Engineer: The target is a bacterial DUF6883 domain-containing protein: MRLPNGENAIVDIRKLTEYCLNFDDLRGRHKARVFASALGITVANAAEFREQLLHVAATTESAVVGESDAFGQRYVIDFSWTTAEGTAPIRSTWIVLTDEENPRLTSCYVLKRRQDA

The starting design is a 93-residue minibinder: NNHSLEELEKAIKKFFLEYLSEKFFKIFIKAFKKLKEASGQEFKTKKELQKFSVKVSKSNERLLNLFAFGDNGPKIFSKFIDKLAKELGLSSQ

In silico complex, binder last:
Amino acid sequence: MRLPNGENAIVDIRKLTEYCLNFDDLRGRHKARVFASALGITVANAAEFREQLLHVAATTESAVVGESDAFGQRYVIDFSWTTAEGTAPIRSTWIVLTDEENPRLTSCYVLKRRQDA
Amino acid sequence: NNHSLEELEKAIKKFFLEYLSEKFFKIFIKAFKKLKEASGQEFKTKKELQKFSVKVSKSNERLLNLFAFGDNGPKIFSKFIDKLAKELGLSSQ
Repeated sequence: MRLPNGENAIVDIRKLTEYCLNFDDLRGRHKARVFASALGITVANAAEFREQLLHVAATTESAVVGESDAFGQRYVIDFSWTTAEGTAPIRSTWIVLTDEENPRLTSCYVLKRRQDA
Repeated sequence: NNHSLEELEKAIKKFFLEYLSEKFFKIFIKAFKKLKEASGQEFKTKKELQKFSVKVSKSNERLLNLFAFGDNGPKIFSKFIDKLAKELGLSSQ
């Protein structure tokens, strides 16, 4: 399916620089290391990665409806990304908060081969 | 019928100190008090408490990251609402 209002999706750059791509963050540092090794994505090119996430959100036809909870409706978009360093599948997770219309990125990480199924 | 702010704060503090932290309690209770004062919100049902607590969480990015965006956040939030509603004797609607 399409991500609802995906053309108006929100990606806070701090979600990338302070968490998903942050080598010093205890919760995210393993994600950050995989992004760097598999794709060459680091905080140094976070702005380019943010634009790709926005493009994926706006154009995907393969969004999967996730759980709904008190905060809103969740979605998953898996996509393949190719850089000079390689090609890897990325999982991005999104939420449309209650009383809001536009999806927000909640997390992203590189899928491992066993997790690609 | 209605719960005093002191009763609400005591119940909220109990949950945060047991399951989270005093730091997050102080952030949450400050936002909770501000929004309750501004709206005059009262709580008769678990659903009313939940809806208001979502509004509190959306007012502060650290609370939103805690309860909405973390892997276990929504589960911890659900437990918070269940335990608080039970302690305050709210209907399970």

Where does it sit?

Analyst: Binder helices 3 to 5 meet the target's loop residues A70 and F71 and nearby L97. Around these lie charged target residues, including D12, K15, R74 and E100. Every structure and outcome here is computed, with no experiment behind it.

Engineer: Each round edits the best binder so far, the incumbent. First is L64I, in helix 4, where leucine packs on the target's F71 and L97. Better, worse or a tie?

Analyst: A predicted tie, so leucine stays. Isoleucine keeps F71 but loses L97; a similar hydrophobic side chain seems to suffice.

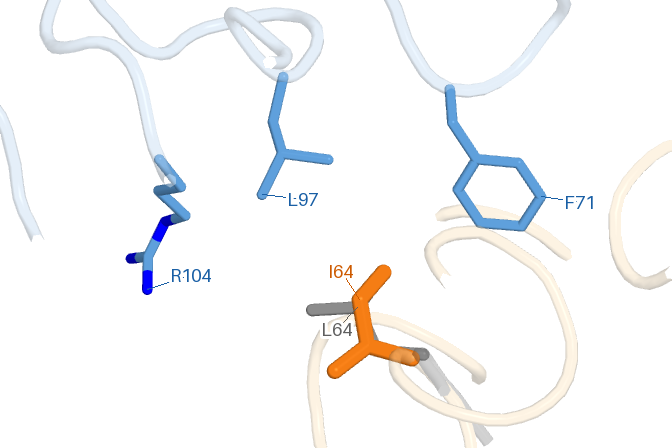
L64I beside the target's F71, L97 and R104, with the old side chain gray, the new one orange and target residues blue. Only one of the repeated predictions is pictured each time, with dashes for its possible hydrogen bonds; the text counts only contacts that most of the models share.

Engineer: F69 in helix 4 lies against the target's K15 and T106. Is binding better after F69Y?

Analyst: Better, yes, by prediction, and F69Y joins the incumbent. Tyrosine keeps the same partners, while binder F77 loses the target's A70. A hydroxyl may suit these polar neighbours, though no new hydrogen bond appears.

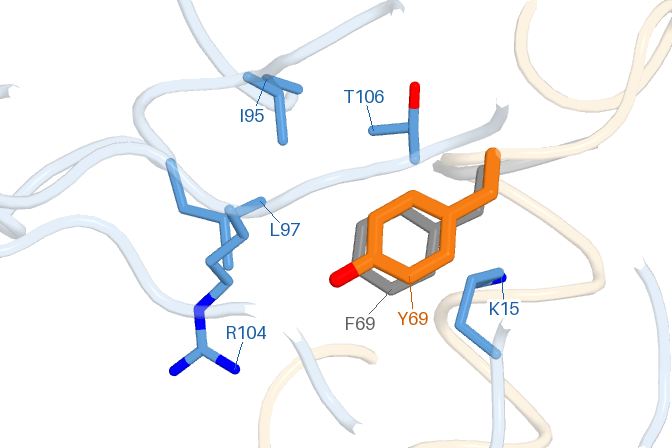
F69Y with the target's K15, I95, L97, R104 and T106.

Engineer: Next is V54A+E61P+F80L. V54 in helix 3 covers the target's A70 and F71, E61 in helix 4 is near its like-charged D12, and F80 in helix 5 has no steady contact. More avid binding, or less?

Analyst: Far less, the prediction says. The pose shifts, A54 retains only F71, P61 and L80 have no steady partner, and binder K58 loses the target's E100. Thinner packing and a proline in a helix could both contribute.

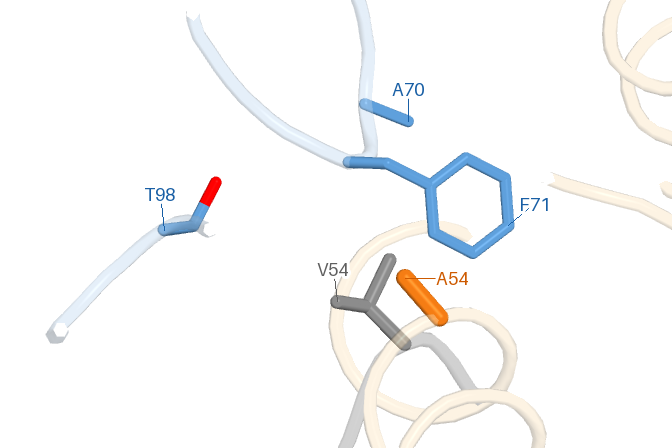
V54A with the target's A70, F71 and T98.

Engineer: A68 in helix 4 touches the target's F71 and makes a backbone hydrogen bond to its R74. How does A68S compare with the incumbent?

Analyst: It is predicted to bind less avidly. Both contacts survive, so they don't explain it. Perhaps a hydroxyl is unwelcome against that aromatic ring.

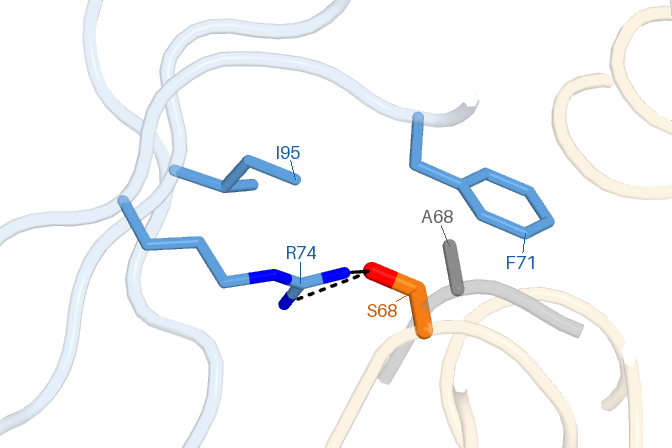
A68S with the target's F71, R74 and I95.

Engineer: F15 in helix 1 has no steady target contact, and S57 in helix 3 meets the target's F71. Would skipping F15Q+S57I mean missing a better binder?

Analyst: No, predicted binding is about the same, so the incumbent stands. Q15 stays off the interface. I57 packs on F71 while binder L64 loses it, possibly an even trade.

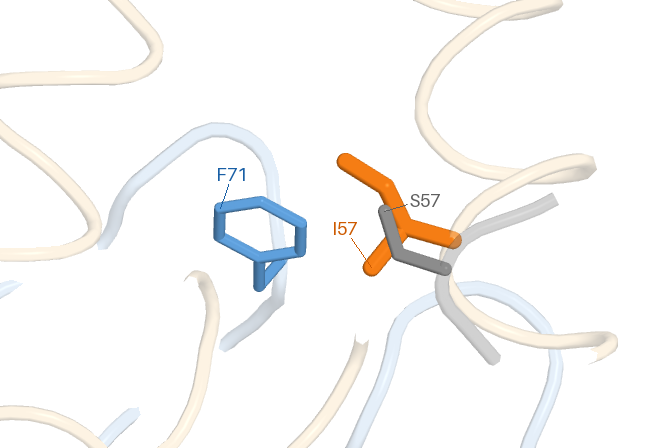
S57I beside the target's F71.

Engineer: A68L+F77L changes the alanine by the target's F71 and R74, and a helix 5 ring that also rests on F71. What's the verdict?

Analyst: Very unfavourable: predicted binding is far weaker, with no reliable pose. Reshaping both sides of the pocket around F71 may spoil the fit, but this round can't separate the edits.

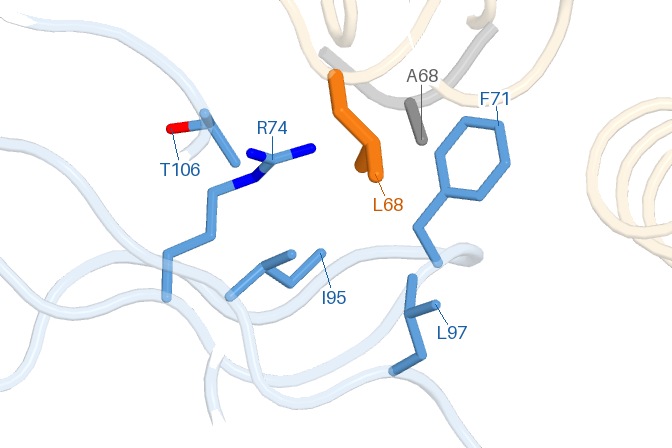
A68L with the target's F71, R74, I95, L97 and T106.

Engineer: Now A68L alone, replacing that same contact with F71 and R74. Better, worse or a tie?

Analyst: A computed tie; alanine stays. The pose shifts, and leucine reaches the target's F71, I95 and T106 without the R74 bond. Binder E61 gains a salt bridge to target R104 and binder R62 meets the like-charged R14, while N65 loses target K15 and Y69 loses T106. Gains and losses seem to cancel. That implicates F77L, alone or in combination, in the previous round.

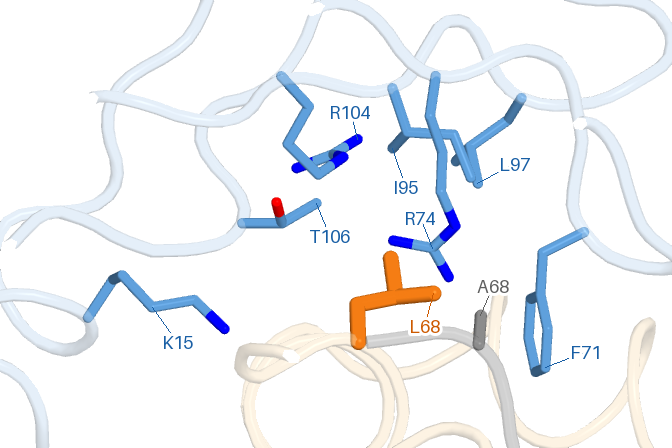
A68L with the target's K15, F71, R74, I95, L97, R104 and T106.

Engineer: K58 in helix 3 packs on the target's L97 and E100, hydrogen-bonds to the T98 backbone and forms a salt bridge with E100. F67 in helix 4 touches target F71. Does K58M+F67W improve binding?

Analyst: No, it's predicted to be worse. Methionine keeps the packing but neither polar bond, and tryptophan still meets F71. Losing lysine's charged tip is a plausible cause, though the larger ring may share the blame.

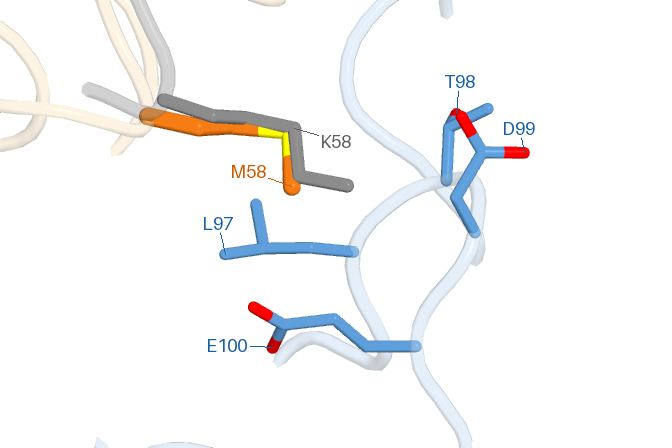
K58M with the target's L97, T98, D99 and E100.

Engineer: E61P alone removes the negative charge near the target's D12. More avid, or less?

Analyst: Less avid in the model. Proline makes no steady contact and lacks the backbone NH a helix uses, which may outweigh any relief from repulsion. The drop is smaller than with V54A+E61P+F80L, so V54A, F80L or both probably added harm there.

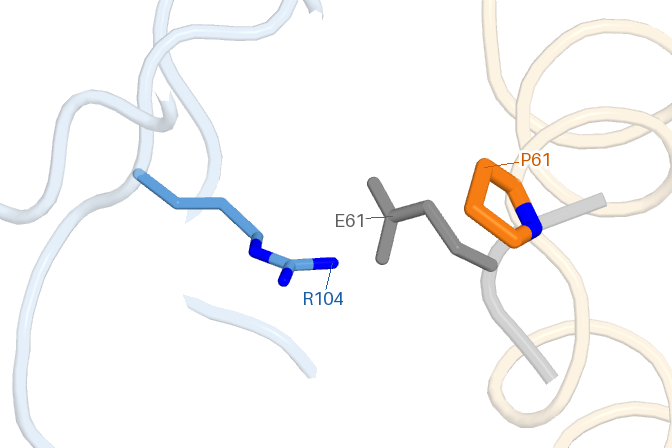
E61P near the target's R104.

Engineer: V54W+K58Y+A68K replaces the valine on the target's A70 and F71, the lysine bonded to its T98 and E100, and the alanine by its F71 and R74. How does that compare with the incumbent?

Analyst: Far less avid by prediction, with no dependable placement. Crowding, a lost salt bridge and a positive charge near R74 are all possible causes.

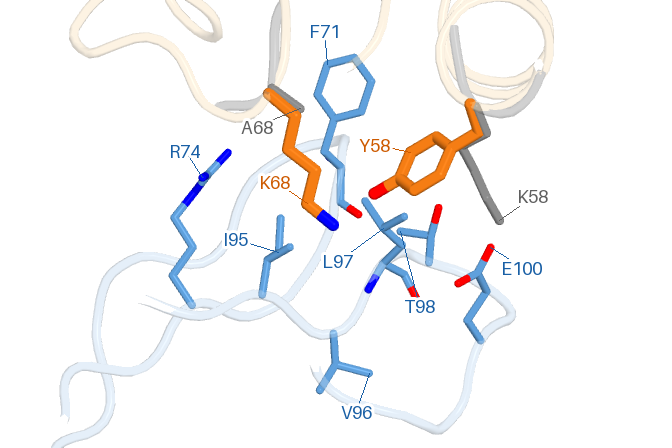
K58Y and A68K, with the variant laid onto the earlier pose, beside the target's F71, R74, I95, L97, T98 and E100.

Engineer: K58Y+A68V changes that same lysine and alanine, leaving V54 alone. Would I miss a better binder by skipping it?

Analyst: No, predicted binding falls sharply, and again the pose is uncertain. Tyrosine can't supply the salt bridge to the target's E100, and valine's branch may fit poorly in the helix. Neither edit is isolated.

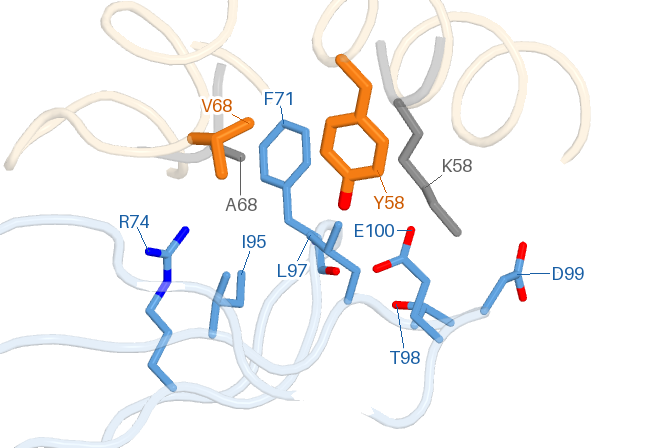
K58Y and A68V with the target's F71, R74, I95, L97, T98, D99 and E100.

Engineer: F67 and A68 both rest on the target's F71, with A68 also bonded to its R74. What's the verdict on F67D+A68V?

Analyst: Strongly unfavourable in the prediction. The pose moves: D67 leaves F71 for the target's Y19 and R27, and V68 has no steady contact. Binder R62 reaches target R14 and E18, but K58 loses E100 and N65 loses K15. New salt bridges apparently can't replace the original fit around F71.

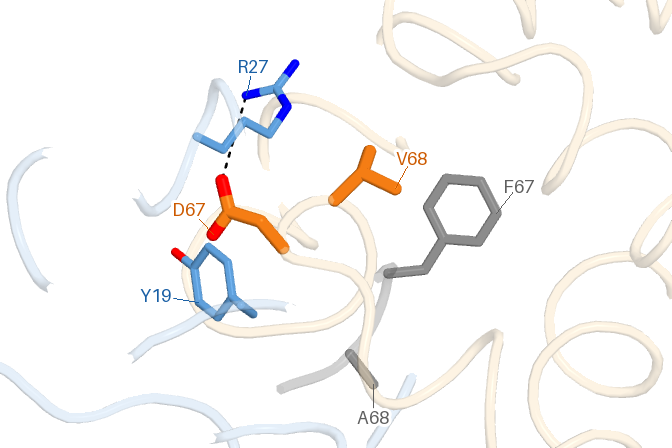
F67D and A68V, with the old binder laid onto the new pose, near the target's Y19 and R27.

Engineer: Next is S57V+E61N+N65E. S57 touches the target's F71, E61 lies near its D12, and N65 in helix 4 hydrogen-bonds to its K15. Better, worse or a tie?

Analyst: Better, as modelled, and all three enter the incumbent. V57 packs on F71, which binder L64 gives up. N61 just grazes the target's R14, and E65 forms a salt bridge with K15. Moving the acid away from D12 and toward a lysine makes chemical sense, but no single edit can claim the gain.

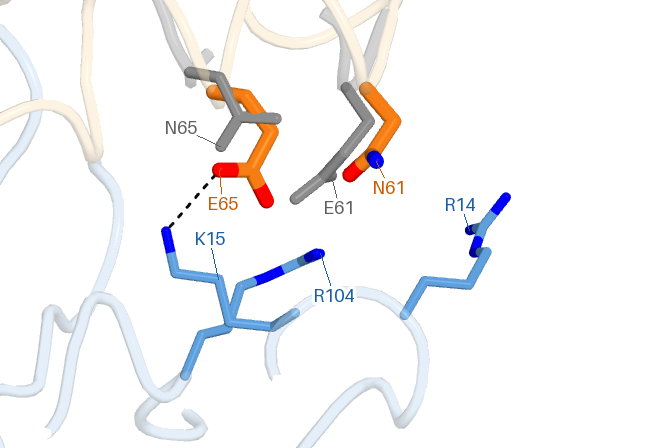
N65E and E61N with the target's R14, K15 and R104.

Engineer: Neither F24 in helix 2 nor G70 in a binder loop has a steady target contact. Is binding better after F24E+G70S?

Analyst: Yes, it's predicted to be better, and both carry forward. Neither new residue holds a contact either, so the interface offers no explanation. An effect on the binder's own fold or loop flexibility is conceivable.

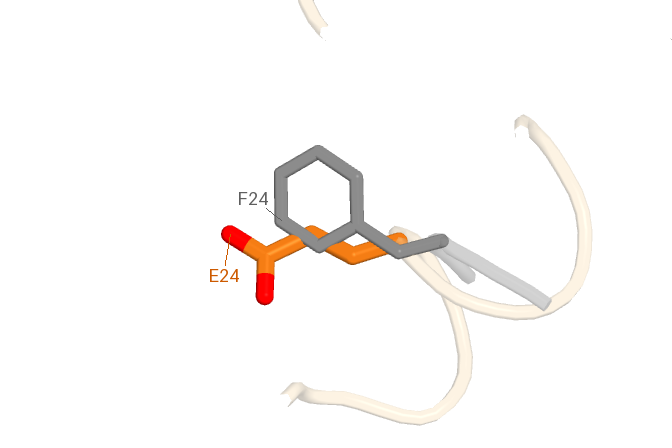
F24E, with no target residue close enough to draw.

Engineer: Q50 in helix 3 touches the target's A70. E65 now packs on its Y19 as well as pairing with K15. Is Q50L+E65R more avid, or less?

Analyst: Less, according to the prediction. L50 keeps A70, while R65 abandons K15 and Y19 for a salt bridge with the target's E18. A positive charge probably suits K15's neighbourhood poorly, although Q50L may contribute.

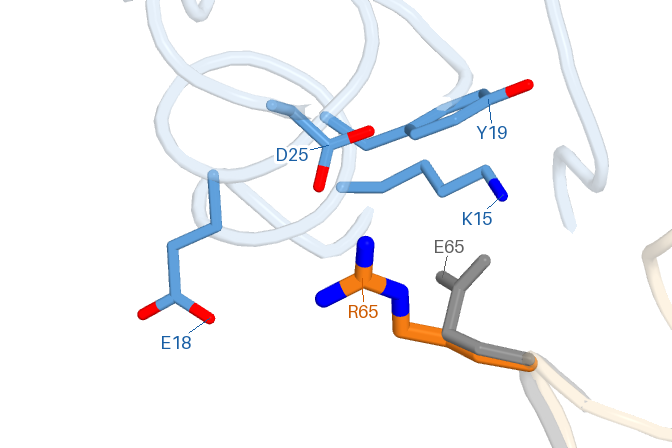
E65R with the target's K15, E18, Y19 and D25.

Engineer: K26E+S53A+E65N changes residues in helices 2 and 3 with no steady contact, plus the glutamate on the target's K15 and Y19. How does it compare?

Analyst: About equally avid by prediction, so the incumbent remains. E26 and A53 stay clear of the target. N65 hydrogen-bonds to K15 and packs on Y19, suggesting that a neutral acceptor can serve, unless the other edits mask a loss.

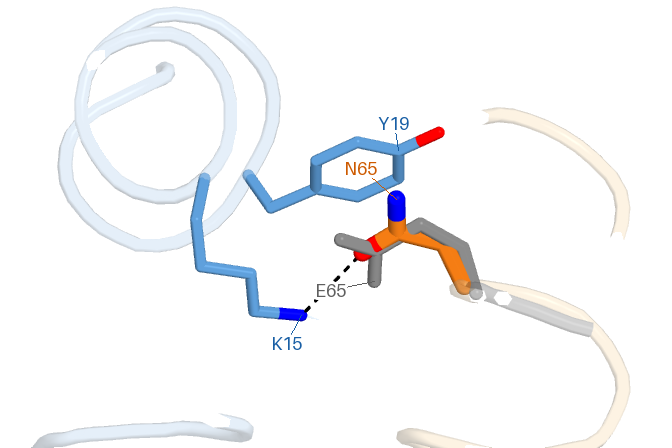
E65N with the target's K15 and Y19.

Engineer: V54L+A68Y enlarges the valine on the target's A70 and F71 and the alanine by its F71 and R74. Would skipping it cost me a better binder?

Analyst: No, expected binding is much weaker, and no convincing pose emerges. Leucine alone fitted at 68 with a shift, but a tyrosine ring plus extra bulk at 54 may exceed the available room.

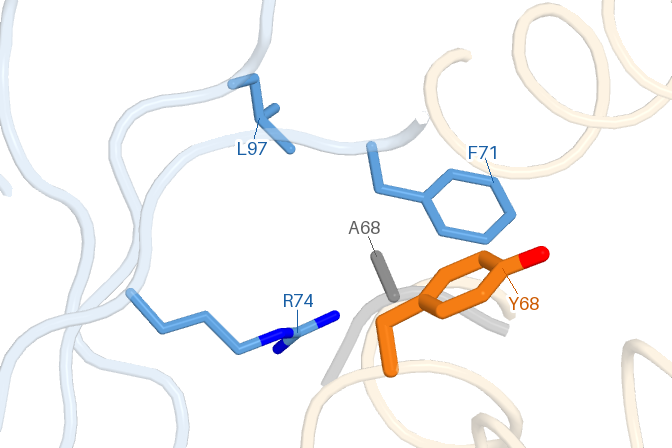
A68Y with the target's F71, R74 and L97.

Engineer: L64 now touches only the target's L97, and P74 in helix 5 packs on its D69. What's the verdict on L64I+P74D?

Analyst: Unfavourable, with weaker predicted binding. I64 only brushes L97. D74 forms a salt bridge with the target's R74 but sits near its acidic E67 and D69. Binder K58 trades L97, T98 and E100 for target D99, E65 nears target D12, and Y69 gains a backbone bond to K15. Since L64I tied earlier, the aspartate is the likelier cause, though the incumbent has changed since then.

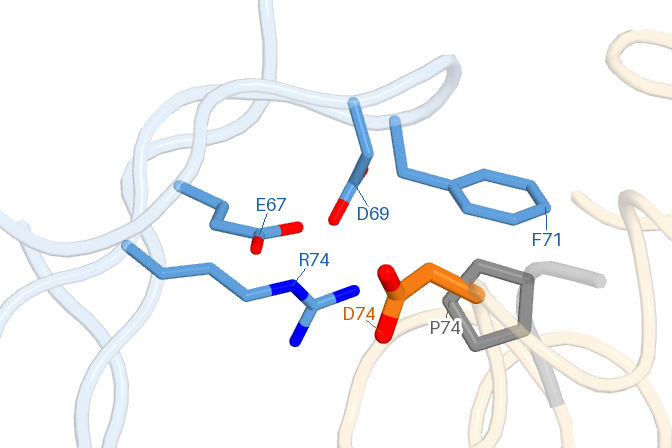
P74D with the target's E67, D69, F71 and R74.

Engineer: Which design comes out best overall?

Analyst: The one carrying F24E+S57V+E61N+N65E+F69Y+G70S, which has a confident modelled interface and is predicted to bind far better than the start: NNHSLEELEKAIKKFFLEYLSEKEFKIFIKAFKKLKEASGQEFKTKKELQKFSVKVVKSNNRLLELFAYSDNGPKIFSKFIDKLAKELGLSSQ

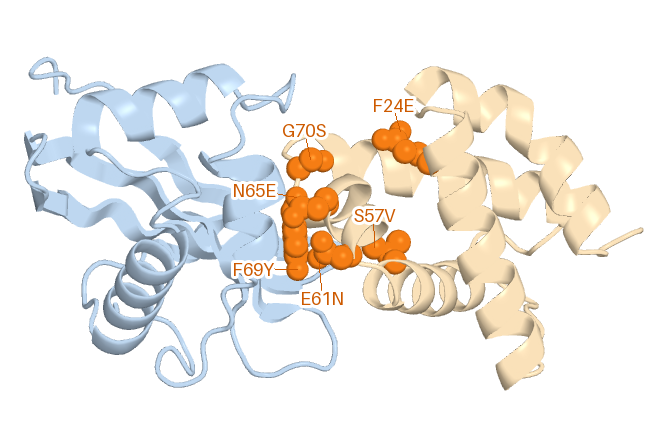
The final complex, with the target pale blue, the binder pale orange and side chains that differ from the start as orange spheres.

Engineer: So what does this target want from a binder?

Analyst: The predictions favor a nonpolar pocket around the target's F71, made of binder V54, V57, F67, A68 and F77, with Q50 on target A70, L64 on L97 and P74 on D69. Alanine suits 68, keeping the backbone bond to target R74; leucine only ties.

At the rim, they favor lysine at 58 for the target's T98 and E100, glutamate or asparagine at 65 for its K15, and tyrosine at 69 against its T106. N61, E24 and S70 arrived in improving combinations, with their individual worth unknown.

They disfavor proline at 61 and serine at 68. On the weaker evidence of combined edits, they also argue against replacing K58, shrinking F77, aspartate at 67 or 74, arginine at 65, and enlarging several residues around the target's F71 at once.